# Nanobody mutations against a Rhodobacterales helix-turn-helix regulator

Target, a helix-turn-helix transcriptional regulator from Rhodobacterales: MSKSFRDALLEALEANNVSLQKVAAETGVSYEQLKKLKQGKSRSTNVDDALRVANFFGMSLDEFLQDESAKLRSEIVDLFDRLSASERDYLLKSARGLVGDQDPSPDQSR

Starting nanobody, numbered sequentially like the target: QVQLVESGGGLVQVGGSLRLSCVVSGSILSLGNMGWYRQAPGKRREMVADIYIYGNTEYAGSVKGRFTISRDNAKKTSYLQMNNVKPEDTGVYYCRLLRRKQYWGQGTQVTVSS

The predicted pose of the binder on its target:
């Protein structure tokens, strides 16, 4: 499971509260190229630039492109499907307890 | 869950040396970029040194030539060797790990006295 370089970049920028200007300055990757990726005007970049960006965020390119949320969601679904009805109910009650048993807002998608 | 624990801080005389250590523990398979930051009272936290996953380093101009950052990936540890310390090096030193997101230690006090 992997995500696009654009999606990985956007996630890393948000998670680290770092500007695109800082990424460009620290990596030597063109700010204009990174801006086009962020704006959706380009979907990909060359491998050298991608490596530099991934390394700035402390990862190999493979690690940078891993969709950790998608992998976790897939594992949860697989585990859930292997449970009995009573085990599923117990798991759901436990999870609801952890999150405070509140309805998710319409804009909280999984 | 990932924890960073700094050690090695304390009182040091002007011109002296001190070595800081930061051990990373928890559910992490490999170290990412490691760094040391510092904060004096009333000032913003500032970068002191960074060491990247392939070993390249960067230093703040004020510490270049005096401080050396290193890493031991097998021990999941970053070191900051502080030589020829000055009064302006006084502050709380924080270890930082960057691997997809930032992780911070609680800090260790370094006090430079004459």
């Amino acid at each position: 499971m992997s995500k696009s370089f654009r999606d990985a970049l956007l996630e890393a920028l948000e998670a680290n509260n770092v500007s695109l200007q800082k990424v460009a300055a620290e990596t030597g990757v063109s700010y204009e190229q990174l801006k086009k990726l962020k704006q959706g005007k380009s979907r990909s970049t060359n491998v050298d630039d991608a490596l530099r960006v991934a390394n700035f965020f402390g990862m190999s390119l493979d690690e940078f492109l891993q969709d950790e949320s998608a992998k976790l969601r897939s594992e949860i679904v697989d585990l859930f499907d292997r449970l009995s009805a009573s085990e599923r109910d117990y798991l759901l009650k436990s999870a609801r307890g952890l999150v405070g048993d509140q309805d998710p807002s319409p804009d909280q998608s999984r | 869950q990932v924890q960073l624990v700094e050690s090695g801080g304390g009182l040091v005389q002007v011109g002296g040396s001190l070595r800081l250590s930061c051990v990373v523990s928890g559910s992490i398979l490999s170290l990412g970029n490691m760094g040391w930051y510092r904060q004096a009272p009333g000032k913003r936290r500032e970068m002191v040194a960074d060491i990247y996953i392939y070993g390249n380093t960067e230093y703040a101009g004020s510490v270049k030539g005096r401080f050396t950052i290193s890493r031991d990936n097998a021990k999941k540890t970053s070191y900051l060797q502080m030589n020829n310390v000055k009064p302006e090096d006084t502050g709380v030193y924080y270890c930082r790990l960057l691997r997809r997101k930032q992780y911070w230690g609680q800090g260790t006090q370094v006090t430079v006295s004459s």

All structures and binding outcomes here are predictions, untested by experiment.

## 1. Arg99Gly

Mutating the nanobody's arginine 99 to glycine, in CDR3, makes predicted binding far stronger. The starting design cannot be placed reliably on the target, but this mutant docks, with the Gly99 backbone hydrogen bonding to target Asn16. Removing the long side chain probably lets the main chain approach closely enough. This becomes the best design so far.

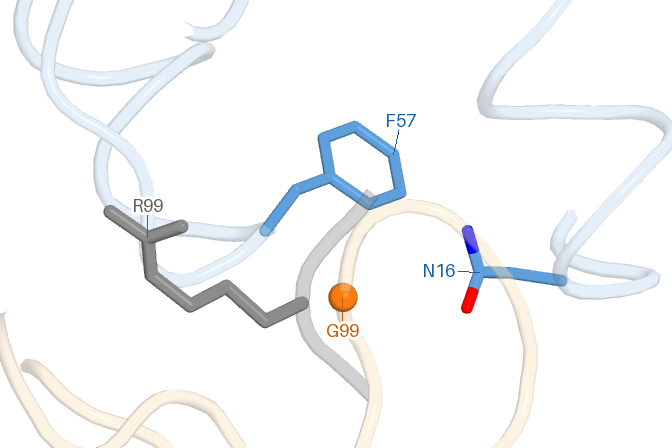
Arg99Gly near target Asn16 and Phe57, with the old binder overlaid on the new pose, the old side chain gray, the new residue orange and target residues blue. Only one of the repeated predictions is pictured each time, with dashes for its possible hydrogen bonds; only those that persist from model to model count as bonds in the text.

## 2. Asn33Leu and Tyr54Phe

With asparagine 33 to leucine in CDR1 and tyrosine 54 to phenylalanine in CDR2, the mutant ranks far lower. Asn33 lies against target Phe56 and hydrogen bonds to its backbone, while Tyr54 rests on target Thr27 and Arg52 and hydrogen bonds to Asn55. Both replacements remove polar side-chain groups, and either could explain why the docking becomes uncertain.

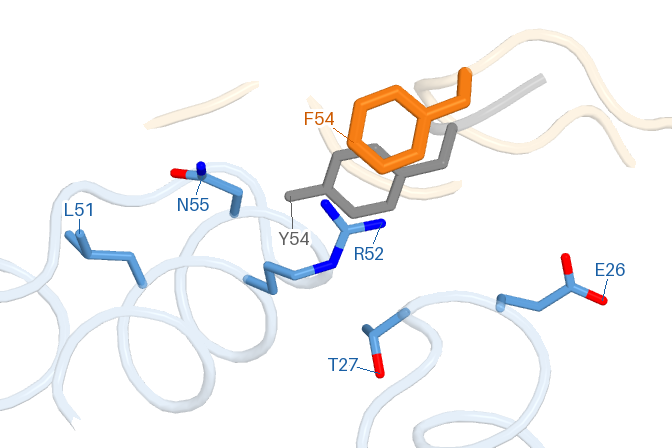
Tyr54Phe overlaid on the earlier pose, beside target Glu26, Thr27, Arg52 and Asn55.

## 3. Lys101Arg

Changing lysine 101 to arginine in CDR3 leaves computed binding essentially level. Either side chain only grazes target Ala15 and Asn16. Nearby, the binder's Arg100 gains a salt bridge to target Glu68 but approaches the positively charged Lys3, and the binder's Gln102 loses a hydrogen bond to the target's Asn16 backbone. These shifts may cancel out, and Lys101 stays.

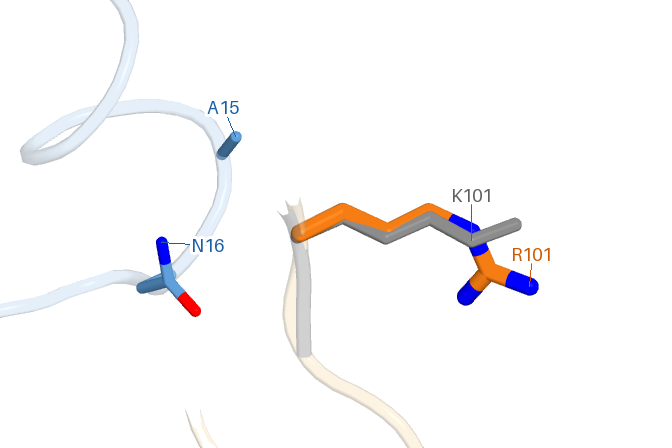
Lys101Arg beside target Ala15 and Asn16.

## 4. Ile53Val and Gly99Met

Isoleucine 53 to valine in CDR2, together with glycine 99 to methionine, sends computed binding sharply down. Ile53 leans on target Asn55, and valine shortens it by just one carbon. Methionine restores a long side chain where the binder's backbone meets target Asn16, making it the likelier reason that no dependable pose emerges.

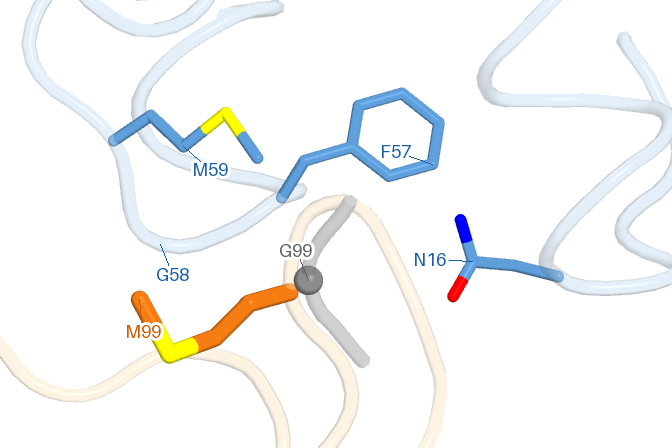
Gly99Met with target Asn16, Phe57, Gly58 and Met59.

## 5. Asn33Val and Asn56His

The mutant combining asparagine 33 to valine with asparagine 56 to histidine, in CDR2, scores far below the best design so far. Valine cannot reproduce Asn33's side-chain hydrogen bond to the backbone of target Phe56. The binder's Asn56 touches and hydrogen bonds to target Glu26, a fit that a bulkier ring may disturb. With the pose unresolved, the two effects cannot be separated.

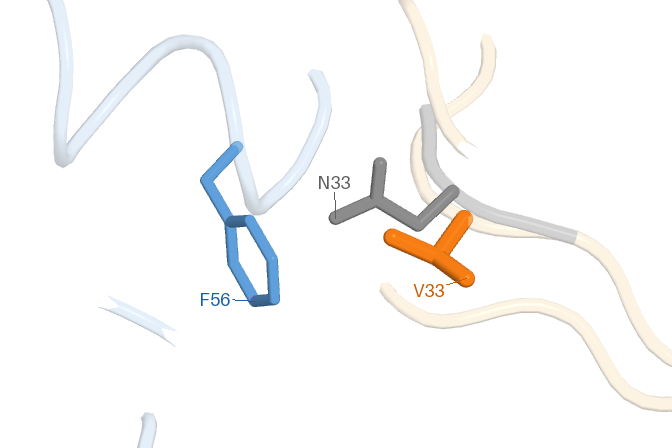
Asn33Val next to target Phe56.

## 6. Tyr52Glu and Leu98Arg

Predicted binding is much weaker with tyrosine 52 to glutamate in CDR2 and leucine 98 to arginine in CDR3. Both original residues press on target Phe56, with Tyr52 also covering Lys22 and Glu26, and Leu98 reaching Asn16. The mutant has no convincing docking, plausibly because charged groups make poor partners for a phenyl ring. Glutamate might also repel target Glu26.

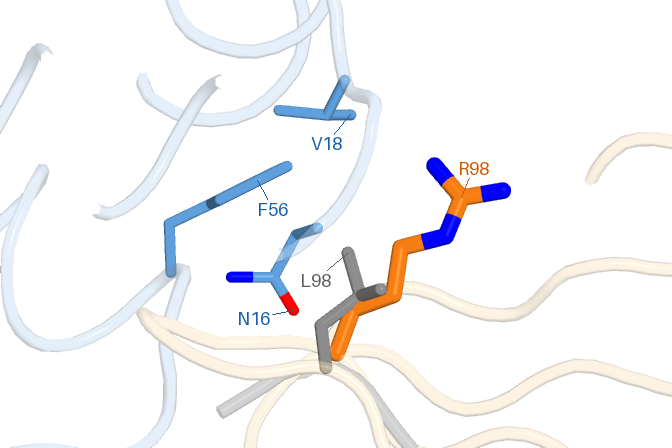
Leu98Arg superimposed on the earlier pose, among target Asn16, Val18 and Phe56.

## 7. Leu29Phe and Gly32Asp

Two CDR1 mutations, leucine 29 to phenylalanine and glycine 32 to aspartate, make the design rank far lower. Leu29 sits against target Val77, and Gly32 just brushes target Gly58. Both replacements add bulk, and aspartate adds charge, so crowding may be why the loop no longer finds a reliable seat.

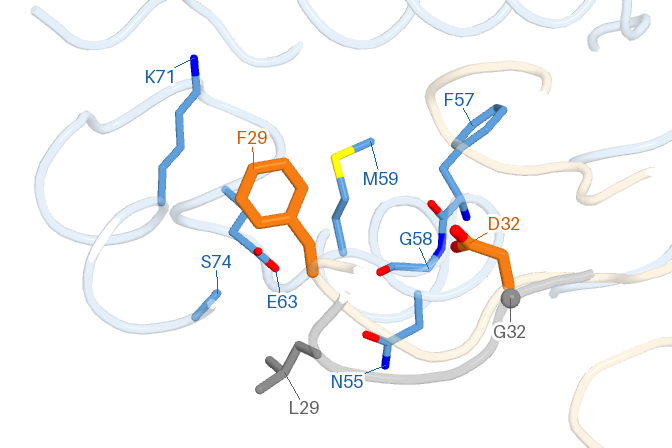
Leu29Phe and Gly32Asp overlaid on the earlier pose, near target Asn55, Gly58, Glu63 and Ser74.

## 8. Gly26Ser and Tyr52Ile

Glycine 26 to serine in CDR1, paired with tyrosine 52 to isoleucine, brings computed binding down. Gly26 skims target Asp78, whereas serine makes no lasting contact. Ile52 still meets target Glu26 and Phe56 but no longer reaches Lys22.

The binder's Ile53 and Tyr54 also lose their packing against target Asn55 and Thr27, respectively. Binder Asn33 rearranges its hydrogen bonds, and binder Asp50 gains a salt bridge to target Lys22, evidently without making up the loss. Tyrosine's broad ring may help seat CDR2, although the serine could contribute to the drop.

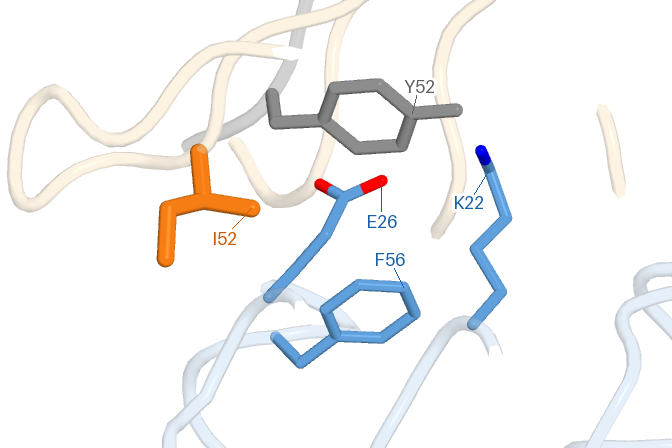
Tyr52Ile with target Lys22, Glu26 and Phe56.

## 9. Gly99Ile and Gln102Tyr

Carrying glycine 99 to isoleucine and glutamine 102 to tyrosine, both in CDR3, the nanobody is predicted to bind far more weakly. Gln102 lies against target Asn16 and hydrogen bonds to it and to Ala15, largely through backbone atoms, while Gly99 also bonds to Asn16. Larger residues could push the loop off this helix end, and the model settles on no clear pose.

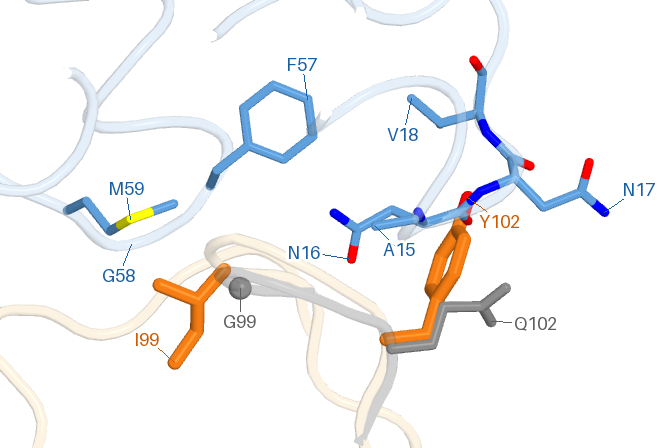
Gly99Ile and Gln102Tyr placed on the earlier pose, around target Ala15, Asn16 and Phe57.

## 10. Ile53Tyr and Tyr54Arg

Isoleucine 53 to tyrosine plus tyrosine 54 to arginine scores far below the best design so far. The original pair covers target Thr27, Arg52 and Asn55, and the mutant cannot be docked with any certainty. A ring at binder position 53 may be too large, while Arg54 would bring positive charge toward the target's Arg52.

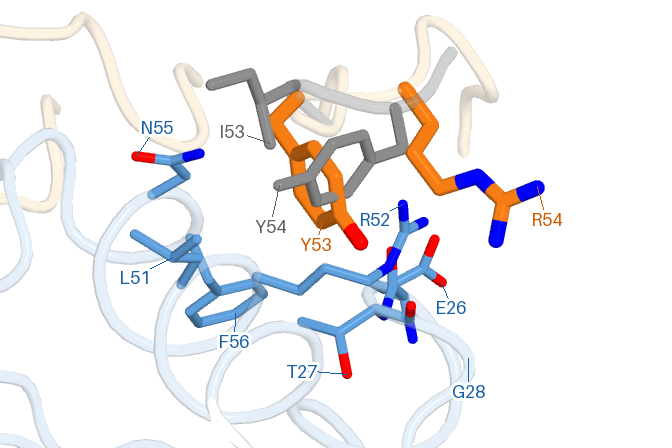
Ile53Tyr and Tyr54Arg overlaid on the earlier pose, facing target Thr27, Arg52, Asn55 and Phe56.

## 11. Leu29Ser and Ile53Val

Computed binding goes up with leucine 29 to serine and isoleucine 53 to valine. Position 29 trades a hydrophobic contact with target Val77 for a hydrogen bond to Glu63, whose carboxylate suits a small hydroxyl donor. Val53 keeps the contact with target Asn55, which binder Tyr54 now also lies against, and binder Arg100 forms a salt bridge with target Glu68.

Neither mutation is tested alone, but valine's acceptability here points to methionine as the problem in mutant 4. Both mutations join Gly99 in the best design so far.

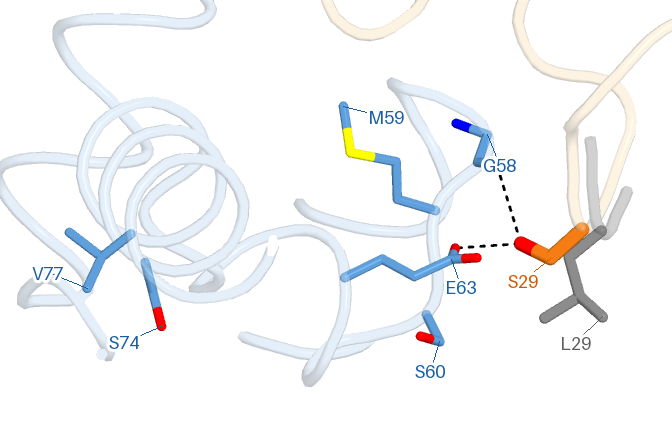
Leu29Ser near target Ser60, Glu63, Ser74 and Val77.

## 12. Gly99Phe

On its own, glycine 99 to phenylalanine ranks far lower. The pose that lets the binder's backbone bond to target Asn16 is no longer reliably predicted. Since aromatic, aliphatic and charged residues here all accompany poor docking, lack of room is a better explanation than any particular chemistry.

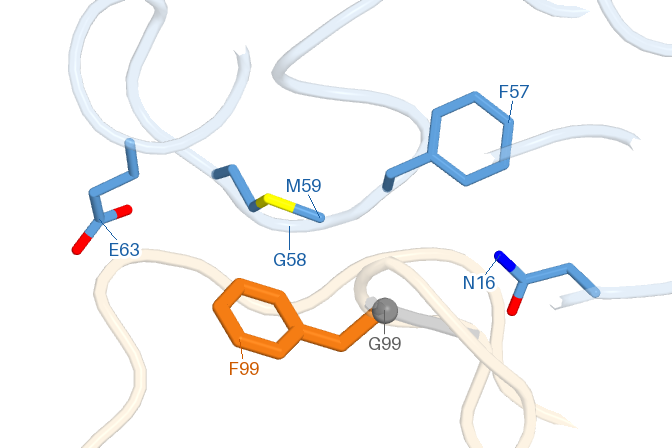
Gly99Phe superimposed on the earlier pose, near target Asn16, Phe57, Met59 and Glu63.

## 13. Ser30Lys and Leu98Phe

When serine 30 to lysine, in CDR1, accompanies leucine 98 to phenylalanine, predicted binding is far weaker. Ser30 hydrogen bonds to the backbone of target Gly58, a short-range interaction that lysine probably overshoots. Phenylalanine keeps position 98 hydrophobic but may fit badly against target Asn16 and Phe56. Either could account for the uncertain docking.

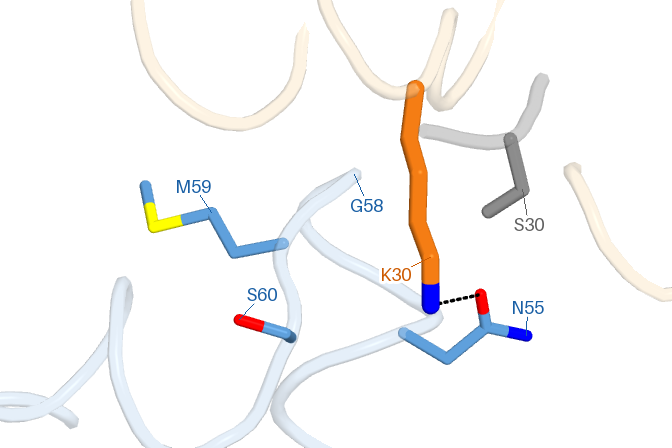
Ser30Lys beside target Asn55, Gly58, Met59 and Ser60.

## 14. Ser30Gly and Gly99Pro

Serine 30 to glycine with glycine 99 to proline drives computed binding steeply down. The first removes the hydroxyl available to the backbone of target Gly58. The second adds a ring, stiffens CDR3 and removes a backbone NH where the loop bonds to target Asn16. No trustworthy pose remains, and both mutations may share responsibility.

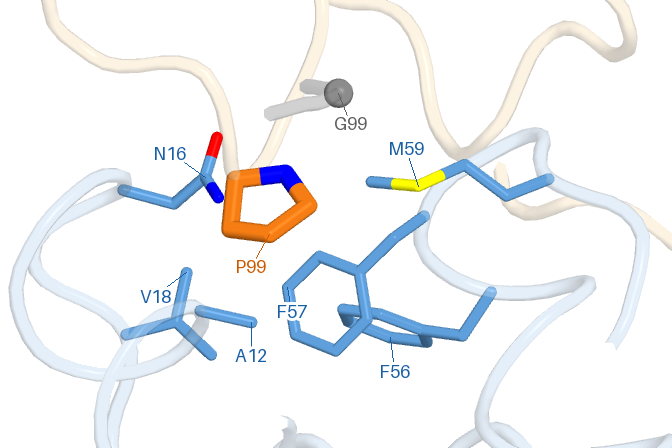
Gly99Pro overlaid on the earlier pose, among target Asn16, Val18, Phe56 and Phe57.

## 15. Asn33Ile

The single mutation asparagine 33 to isoleucine is predicted to bind much more weakly. Asn33 both touches target Phe56 and bonds to its backbone, whereas the mutant has no well-defined placement. Together with the leucine and valine mutants, this suggests that a branched hydrophobic side chain obstructs access to that backbone, despite the aromatic ring nearby.

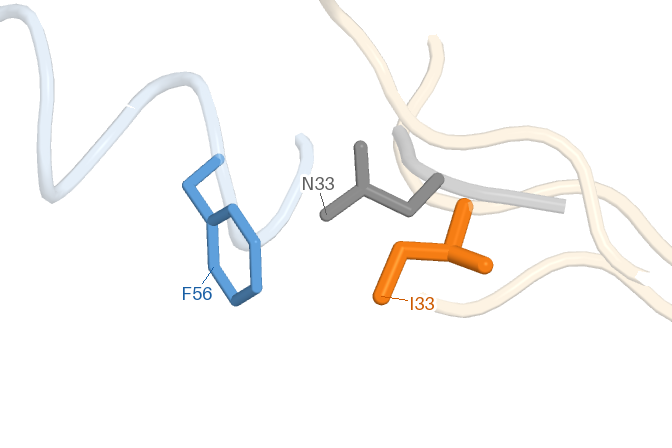
Asn33Ile beside target Phe56.

## 16. Asn33Gly and Glu58Asp

Asparagine 33 to glycine, combined with glutamate 58 to aspartate in CDR2, scores above the best design so far. Gly33 hydrogen bonds to target Phe56 main chain to main chain, replacing asparagine's side-chain bond. Asp58, like the glutamate, forms a salt bridge with target Lys22 while lying near the like-charged Glu26.

Binder Val53 now reaches target Phe56 and binder Leu98 reaches target Val18, although binder Gln102 loses one hydrogen bond to Asn16. Glycine may allow a closer fit, but its effect is not separated from aspartate's. Both mutations are kept.

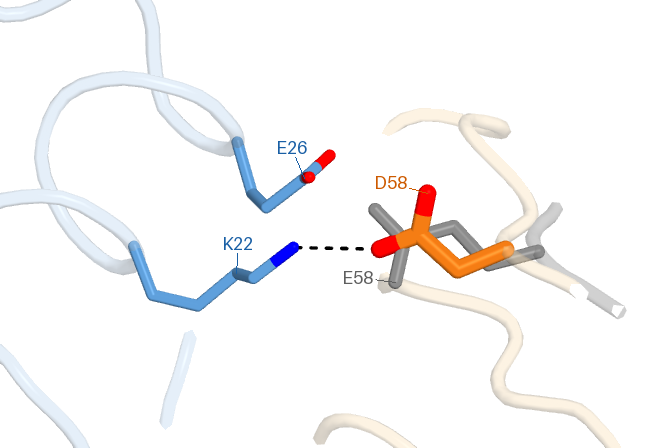
Glu58Asp with target Lys22 and Glu26.

## What the predictions favor

The best design overall is mutant 16, which carries Ser29, Gly33, Val53, Asp58 and Gly99 and ranks far higher than the start, with a confidently modelled interface.

Its sequence: QVQLVESGGGLVQVGGSLRLSCVVSGSISSLGGMGWYRQAPGKRREMVADIYVYGNTDYAGSVKGRFTISRDNAKKTSYLQMNNVKPEDTGVYYCRLLGRKQYWGQGTQVTVSS

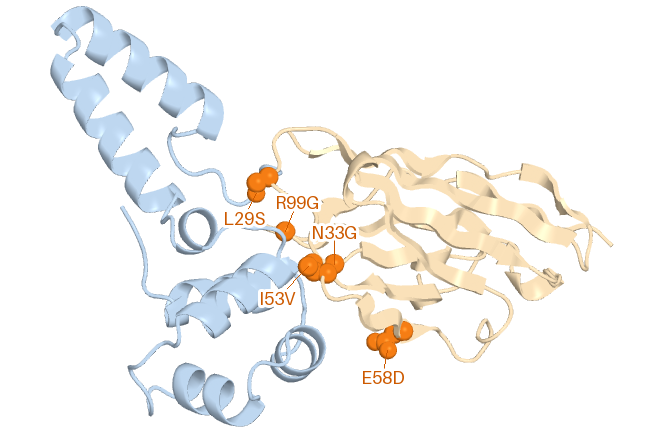
The final complex, with the target pale blue, the binder pale orange and side chains that differ from the start as orange spheres.

The predictions favor close backbone contact at two places on the target, Asn16 and Phe56. Binder position 99 works only as glycine among the residues tried, with Gln102 adding hydrogen bonds to target Ala15 and Asn16. Position 33 accepts asparagine or glycine, both able to bond to the backbone of target Phe56.

Around that phenylalanine, the favored binder supplies an aromatic Tyr52 and modestly sized hydrophobic residues, Val53 and Leu98, while Tyr54 covers target Thr27, Arg52 and Asn55. Short polar side chains complete the interface: binder Ser29 bonds to target Glu63, Ser30 to the Gly58 backbone and Asn56 to Glu26, while the acidic Asp58 pairs with target Lys22.

The predictions argue most clearly against bulk at binder position 99 and branched hydrophobic residues at 33. On evidence from paired mutations only, they also discourage charge at 52, 54 and 98, and larger side chains at 29, 30 and 32.